Engineer: What is the target, and where does the binder sit?

Analyst: It is a homolog of the transcriptional repressor SmtB from Eubacteriales, possibly just one domain. The site spans helices, strands and their connecting loops. All structures and effects here are computed, and none is measured.

Engineer: The target sequence is: MAVSKSEKSENISAKDENEFCNCNVIHEDVVNYVRERMLEQMQFEKLSMFFKAISDETRIKILYSLSRSKMCVCDLAALLGMTASAISHQLRVLRQAELVRSEKQGKVVYYMLSDNHVNTVFSNALEHIME

The starting design, a 78-residue minibinder, is: SSELRRIIQGLIDEFRESDDETLDISMRYADIFLDFIDESDDPDDIAHAEEIADYLYQYGAGEREDLIAFLRSVLARL

The two are predicted to dock like this:
Amino acid sequence: MAVSKSEKSENISAKDENEFCNCNVIHEDVVNYVRERMLEQMQFEKLSMFFKAISDETRIKILYSLSRSKMCVCDLAALLGMTASAISHQLRVLRQAELVRSEKQGKVVYYMLSDNHVNTVFSNALEHIME
Amino acid sequence: SSELRRIIQGLIDEFRESDDETLDISMRYADIFLDFIDESDDPDDIAHAEEIADYLYQYGAGEREDLIAFLRSVLARL
Repeated sequence: MAVSKSEKSENISAKDENEFCNCNVIHEDVVNYVRERMLEQMQFEKLSMFFKAISDETRIKILYSLSRSKMCVCDLAALLGMTASAISHQLRVLRQAELVRSEKQGKVVYYMLSDNHVNTVFSNALEHIME
Repeated sequence: SSELRRIIQGLIDEFRESDDETLDISMRYADIFLDFIDESDDPDDIAHAEEIADYLYQYGAGEREDLIAFLRSVLARL
């Protein structure tokens, strides 16, 4: 039985665990396998915040730009056609999410991706949408 | 405003007493000025805080004496 009713698959009812499935199609061994591998709640929360910080078109443009070269606020403003103040506001969000870091070089502060993991997420996402 | 003056003076004071981590101080205060902007309704306070935040995001401390001179210049215009 492959419907959503209580007639779950005939082969499921013969399983070693002697378990009864309320939705007829629960595969208990798969569910338990995944349950044993769940992240902690705090890890899910941190991962959610990471993607929320990325999921903005302006912030994506900034992150992509910084994946190609370190840049100062004025560079980003010129590249993206934004004011310095608008860039500063976006950099605050990205810095607080630890997606970018800053370094002073000479008289100017440069911004860059915090590490290669952010770039890897971008590359994978780009590859996916180009399929 | 008196609140904006206190924030600026706080930055000046903290810089004068620090030998290290000037970029960390600069970025922390830049974020404080952006938070002040988000909560302010006064166009003059917003403009002055924005000028300071943009300076800090672009230059950090710059040369230390340059930042203090700049901040005192802003204070004089309030």

The first step is E50L. What does binder Glu50 touch, and how does the substitution fare?

Analyst: Glu50, in helix 3, hydrogen-bonds to target Ser85. The variant underperforms the starting design in silico. Leucine rests against Ser85 but cannot hydrogen-bond, probably a poor trade beside a polar residue.

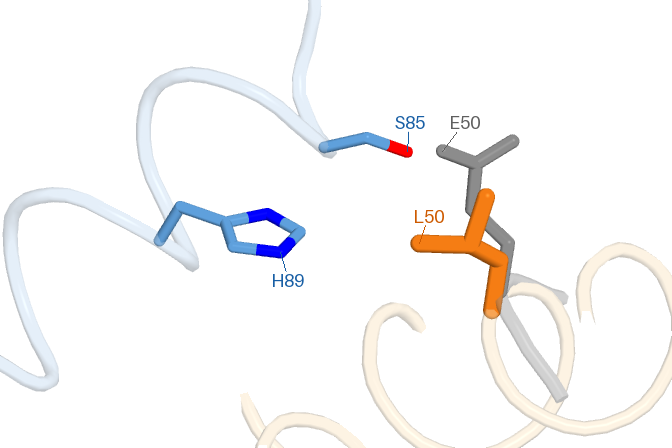
E50L near target Ser85 and His89, with the old side chain gray, the new one orange and target residues blue. Here and below, any dashes link polar atoms that lie close in one sampled model; the text follows the consensus of the predictions, so the two can differ.

Engineer: What about D31F, in helix 2?

Analyst: Binder Asp31 lies against target Arg92 and forms a salt bridge with Arg95. The substitution is predicted to weaken binding greatly. No reliable binding arrangement emerges, plausibly because a bulky neutral ring replaces the charge that complements those arginines.

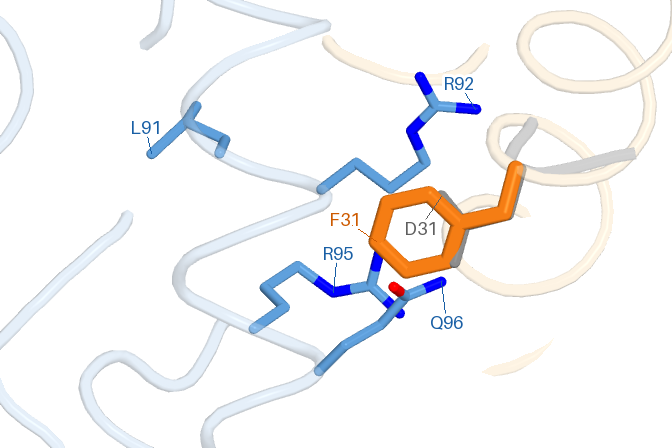
D31F laid onto the parent's pose, near target Arg92 and Arg95.

Engineer: And L34F, one turn along?

Analyst: Binder Leu34 contacts target His89 and Arg92. Predicted binding is essentially unchanged, so leucine stays. The ring also reaches target Ser88, while binder Tyr57 loses its hydrogen bond to the Arg92 backbone, and these effects may cancel.

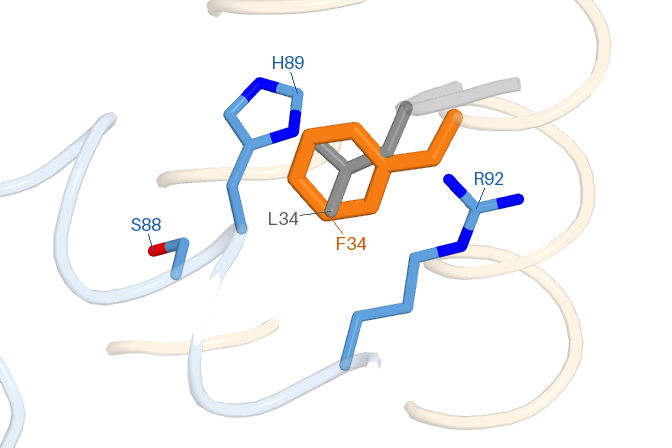
L34F with target Ser88, His89 and Arg92.

Engineer: How does D38L+D54Q do?

Analyst: Binder Asp38, in helix 2, makes a salt bridge with target Arg92. Asp54, in helix 3, touches target Ala84 and Ser85 and hydrogen-bonds to Ser88. The pair is predicted to impair binding. Gln54 keeps those contacts, but Leu38 only grazes His89 and Arg92, and binder Tyr57 loses its bond to the Arg92 backbone. The missing salt bridge is a likely cause, though neither substitution is isolated.

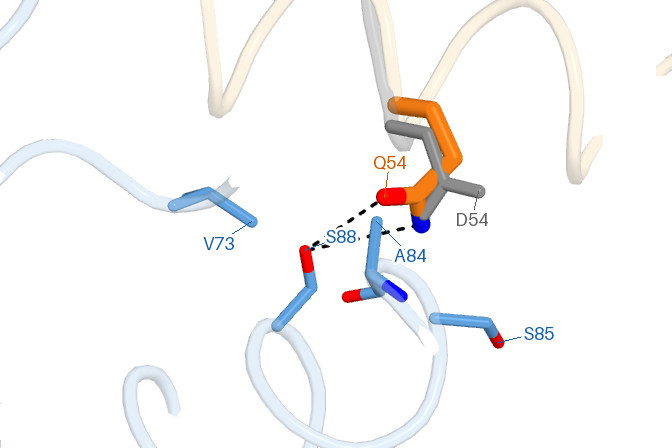
D54Q with target Ala84, Ser85 and Ser88.

Engineer: What happens with Y59D+E63W?

Analyst: Binder Tyr59, in helix 3, leans on target Val108, while Glu63, in a loop, has no consistent partner. In silico, this variant underperforms by a wide margin. Its placement on the target becomes uncertain. Putting a charge against valine may be costly, but the tryptophan could also contribute.

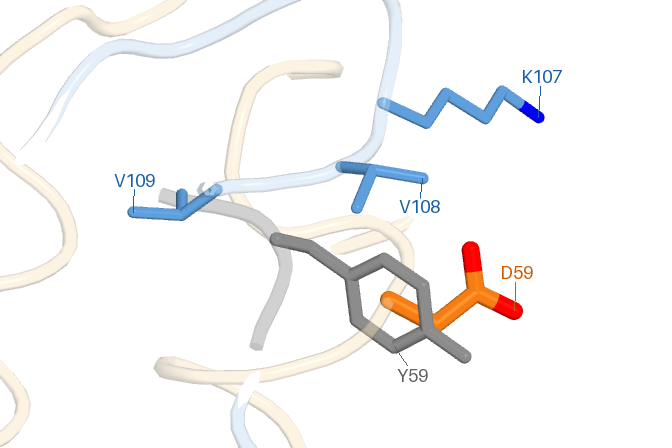
Y59D near target Lys107, Val108 and Val109.

Engineer: And D38N+Y59R?

Analyst: Binder Asp38 pairs with target Arg92, and Tyr59 covers target Val108. Binding is predicted to weaken sharply. Again there is no dependable docked structure. Losing the acid, the aromatic ring or both could explain it.

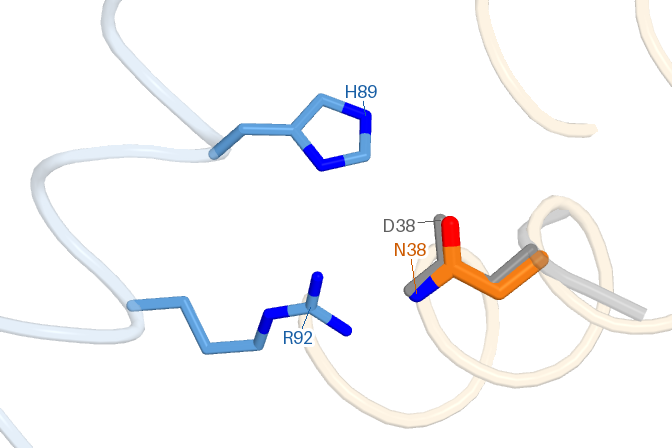
D38N laid onto the parent's pose, near target His89 and Arg92.

Engineer: Next is M27F+D54A.

Analyst: Binder Met27, in helix 2, touches target Arg95, and Asp54 meets target Ala84, Ser85 and Ser88. This variant outperforms the parent sequence in silico and replaces it. Phe27 spans target Arg95, Ser102 and Tyr111, while Ala54 touches only Ala84. Binder Gln58 and Glu63 gain contact with target Val73 and Lys107, respectively, although Leu23 leaves target Glu103 and Tyr57 loses its Arg92 backbone bond. The ring may fill its patch better, and alanine may avoid burying a charge, but the credit cannot be divided.

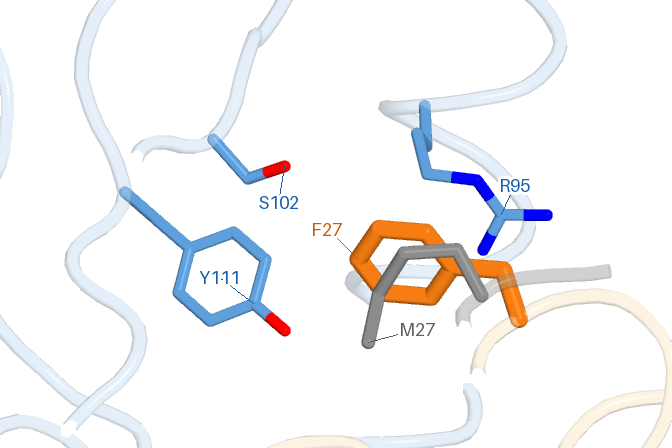
M27F with target Arg95, Ser102 and Tyr111.

Engineer: What does D24E do on that background?

Analyst: Binder Asp24, in helix 2, has no lasting target contact. The variant performs about equally in silico and is not kept. Glutamate finds no partner either, and neighboring Leu23 touches target Ser102 and Glu103 without evident benefit.

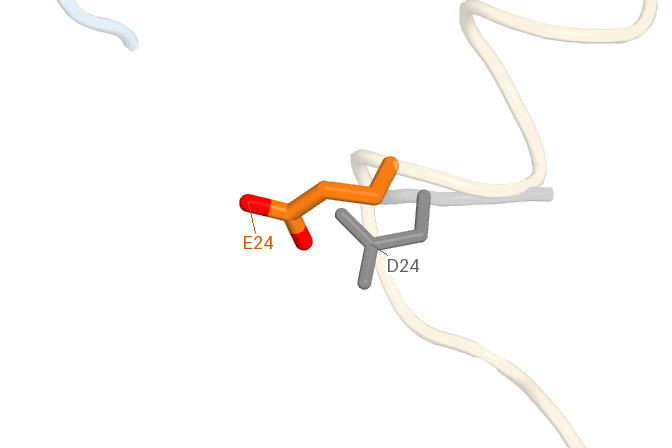
D24E, with no target residue close enough to draw.

Engineer: How about F27T+Q58M?

Analyst: Binder Phe27 sits on target Arg95, Ser102 and Tyr111. Gln58, in helix 3, nestles against target Cys72, Val73 and Cys74, hydrogen-bonding to the backbone of the latter two, while its own backbone bonds to that of Val109. A large weakening of binding is predicted. The complex has no trustworthy geometry, perhaps because threonine covers less surface and methionine lacks the hydrogen-bonding amide.

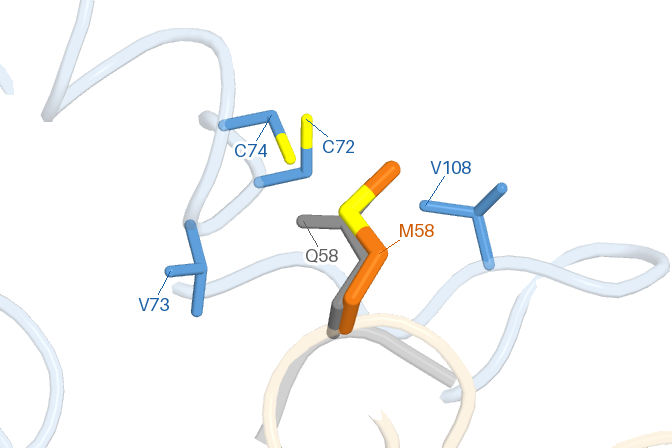
Q58M near target Cys72, Val73 and Cys74.

Engineer: And Q58K by itself?

Analyst: Binder Gln58 holds the backbone of target Val73 and Cys74. Lysine is predicted to impair binding severely. It keeps the Cys74 contact and the backbone link to Val109 but loses those side-chain hydrogen bonds, and the binder's following loop shifts its contacts. An amide both donates and accepts hydrogen bonds, whereas lysine's amine only donates, which likely suits this spot poorly.

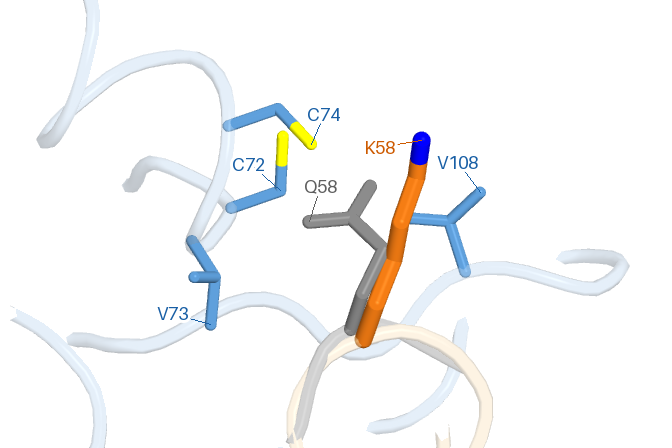
Q58K with target Cys72, Val73 and Cys74.

Engineer: What about Q58N?

Analyst: Binder Gln58 combines those backbone bonds with close contact along target Cys72, Val73 and Cys74. Asparagine underperforms in silico, though less drastically than lysine. It preserves the hydrogen bonds, but of those three it lies snugly only against Val73, and binder Glu50 loses its bond to target Ser85. Glutamine's length appears to matter along with its amide.

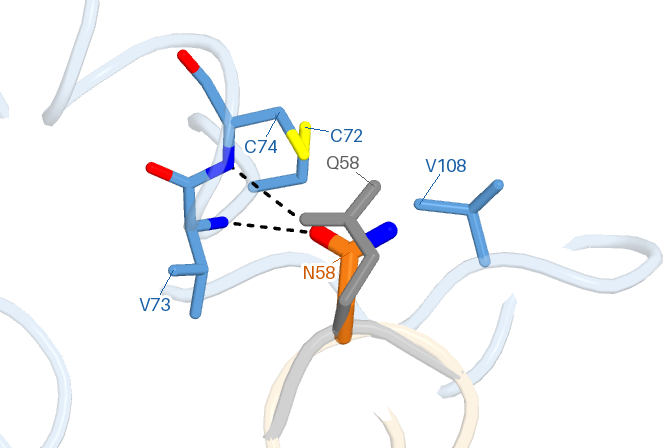
Q58N with target Cys72, Val73 and Cys74.

Engineer: The next step is D35E.

Analyst: Binder Asp35, in helix 2, forms a salt bridge with target Arg92. The substitution is predicted to weaken binding. Glutamate has the same charge yet hardly reaches the arginine, suggesting that the extra carbon puts the acid out of position.

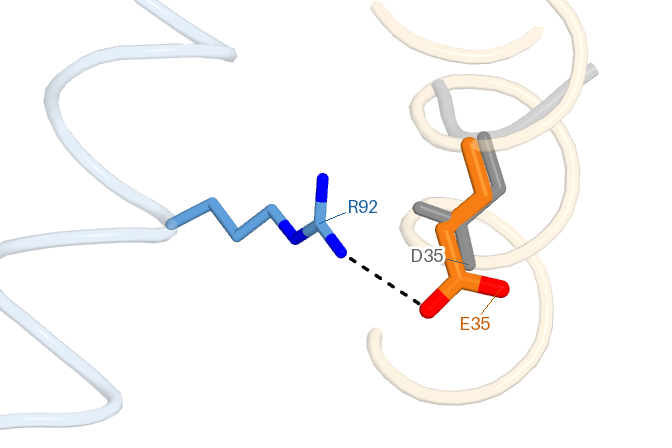
D35E with target Arg92.

Engineer: What about T22V?

Analyst: Binder Thr22, in helix 2, makes no regular contact with the target. Valine is predicted to improve binding and joins the parent sequence. It has no target partner either. Elsewhere, binder Tyr59 and Ala61 now touch target Lys107 and Lys104, respectively, in place of contacts from Gly62 and Glu63. The contacts do not clearly explain the gain, which may come from within the binder's fold.

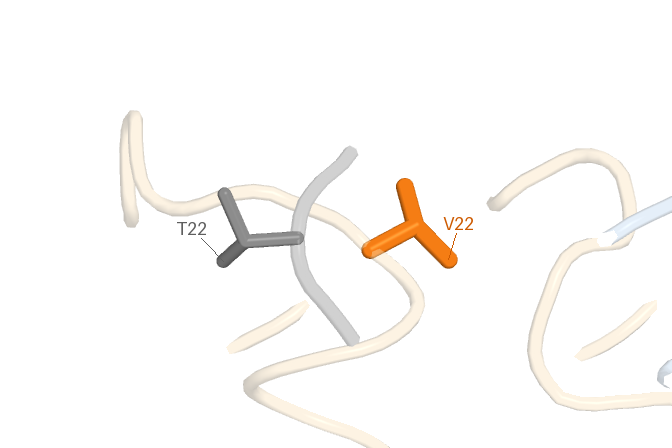
T22V, with the earlier binder laid onto the variant's pose and no target residue close enough to draw.

Engineer: And E50H?

Analyst: In the current parent sequence, binder Glu50 rests against target Ser85. In silico, histidine underperforms. It keeps that contact and adds a hydrogen bond to Ser85, so the contacts do not account for the result. Since leucine also falls short, glutamate's charge may matter more than the hydrogen bond.

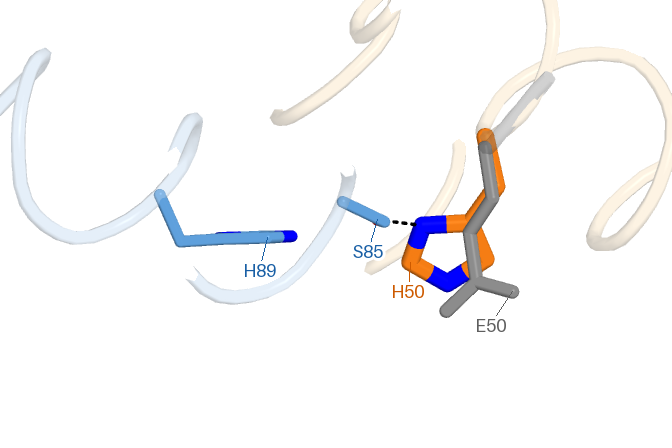
E50H with target Ser85 and His89.

Engineer: How does A54L fare?

Analyst: Binder Ala54 touches target Ala84. The substitution is predicted to weaken binding substantially. Leucine adds contact with target Val73, but binder Gln58 loses its close fit against that residue. The branched side chain probably crowds the glutamine.

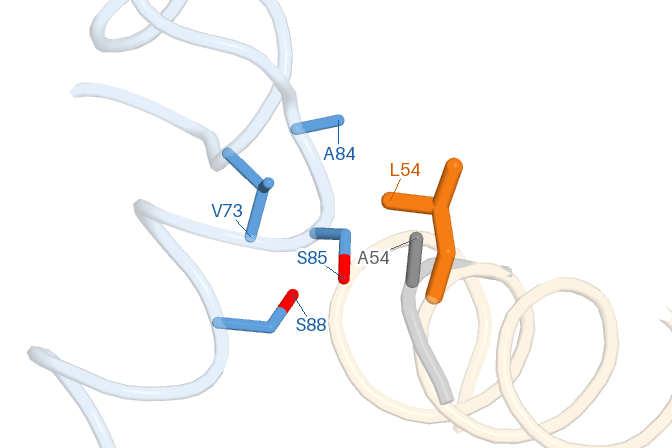
A54L with target Val73, Ala84, Ser85 and Ser88.

Engineer: And D38Y+Y57H?

Analyst: Binder Asp38 pairs with target Arg92. Tyr57, in helix 3, lies among target Ser88, Leu91, Arg92, Arg95 and Tyr111, hydrogen-bonding to Arg95 and, through its backbone, to Tyr111. Together the substitutions are predicted to impair binding heavily. Tyr38 finds no stable partner. His57 keeps the hydrogen bonds and adds one to Ser88, but fits closely only against that serine. Both the lost salt bridge and the smaller ring may contribute.

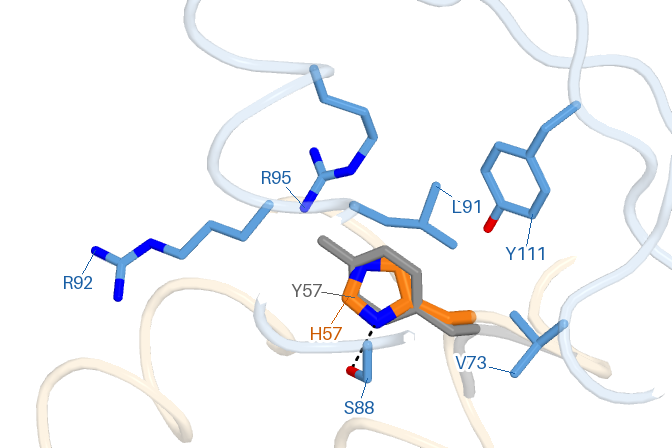
Y57H with target Ser88, Leu91, Arg92, Arg95 and Tyr111.

Engineer: Which design is best overall?

Analyst: The one carrying T22V+M27F+D54A, which far outperforms the starting design in silico and has a confidently predicted interface. Its sequence is: SSELRRIIQGLIDEFRESDDEVLDISFRYADIFLDFIDESDDPDDIAHAEEIAAYLYQYGAGEREDLIAFLRSVLARL

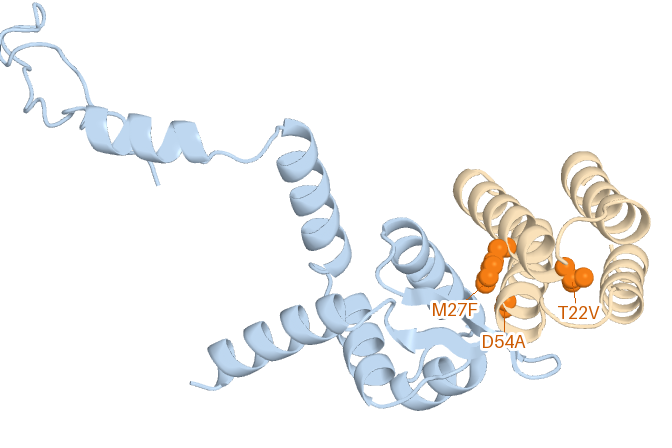
The final complex, with the target pale blue, the binder pale orange and the side chains that differ from the start as orange spheres.

Engineer: What does this target want from a binder?

Analyst: On helix 2, the predictions favor aspartates at 31, 35 and 38 facing target Arg92 and Arg95, although 38 changes only in paired substitutions. Leucine or phenylalanine serves at 34. Phe27 against target Arg95, Ser102 and Tyr111 is favored together with Ala54, and Val22 helps without touching the target.

On helix 3, they favor glutamate at 50 and glutamine at 58, whose amide reaches the backbone of target Val73 and Cys74. Tyr57 fills the patch around target Leu91 and Tyr59 covers Val108, though the evidence for both comes from paired substitutions.

The predictions argue against removing or lengthening the acids that face the arginines, placing a bulky hydrophobic residue at 54, and shortening or charging the side chain at 58. An added contact counts for little if it disturbs that fit.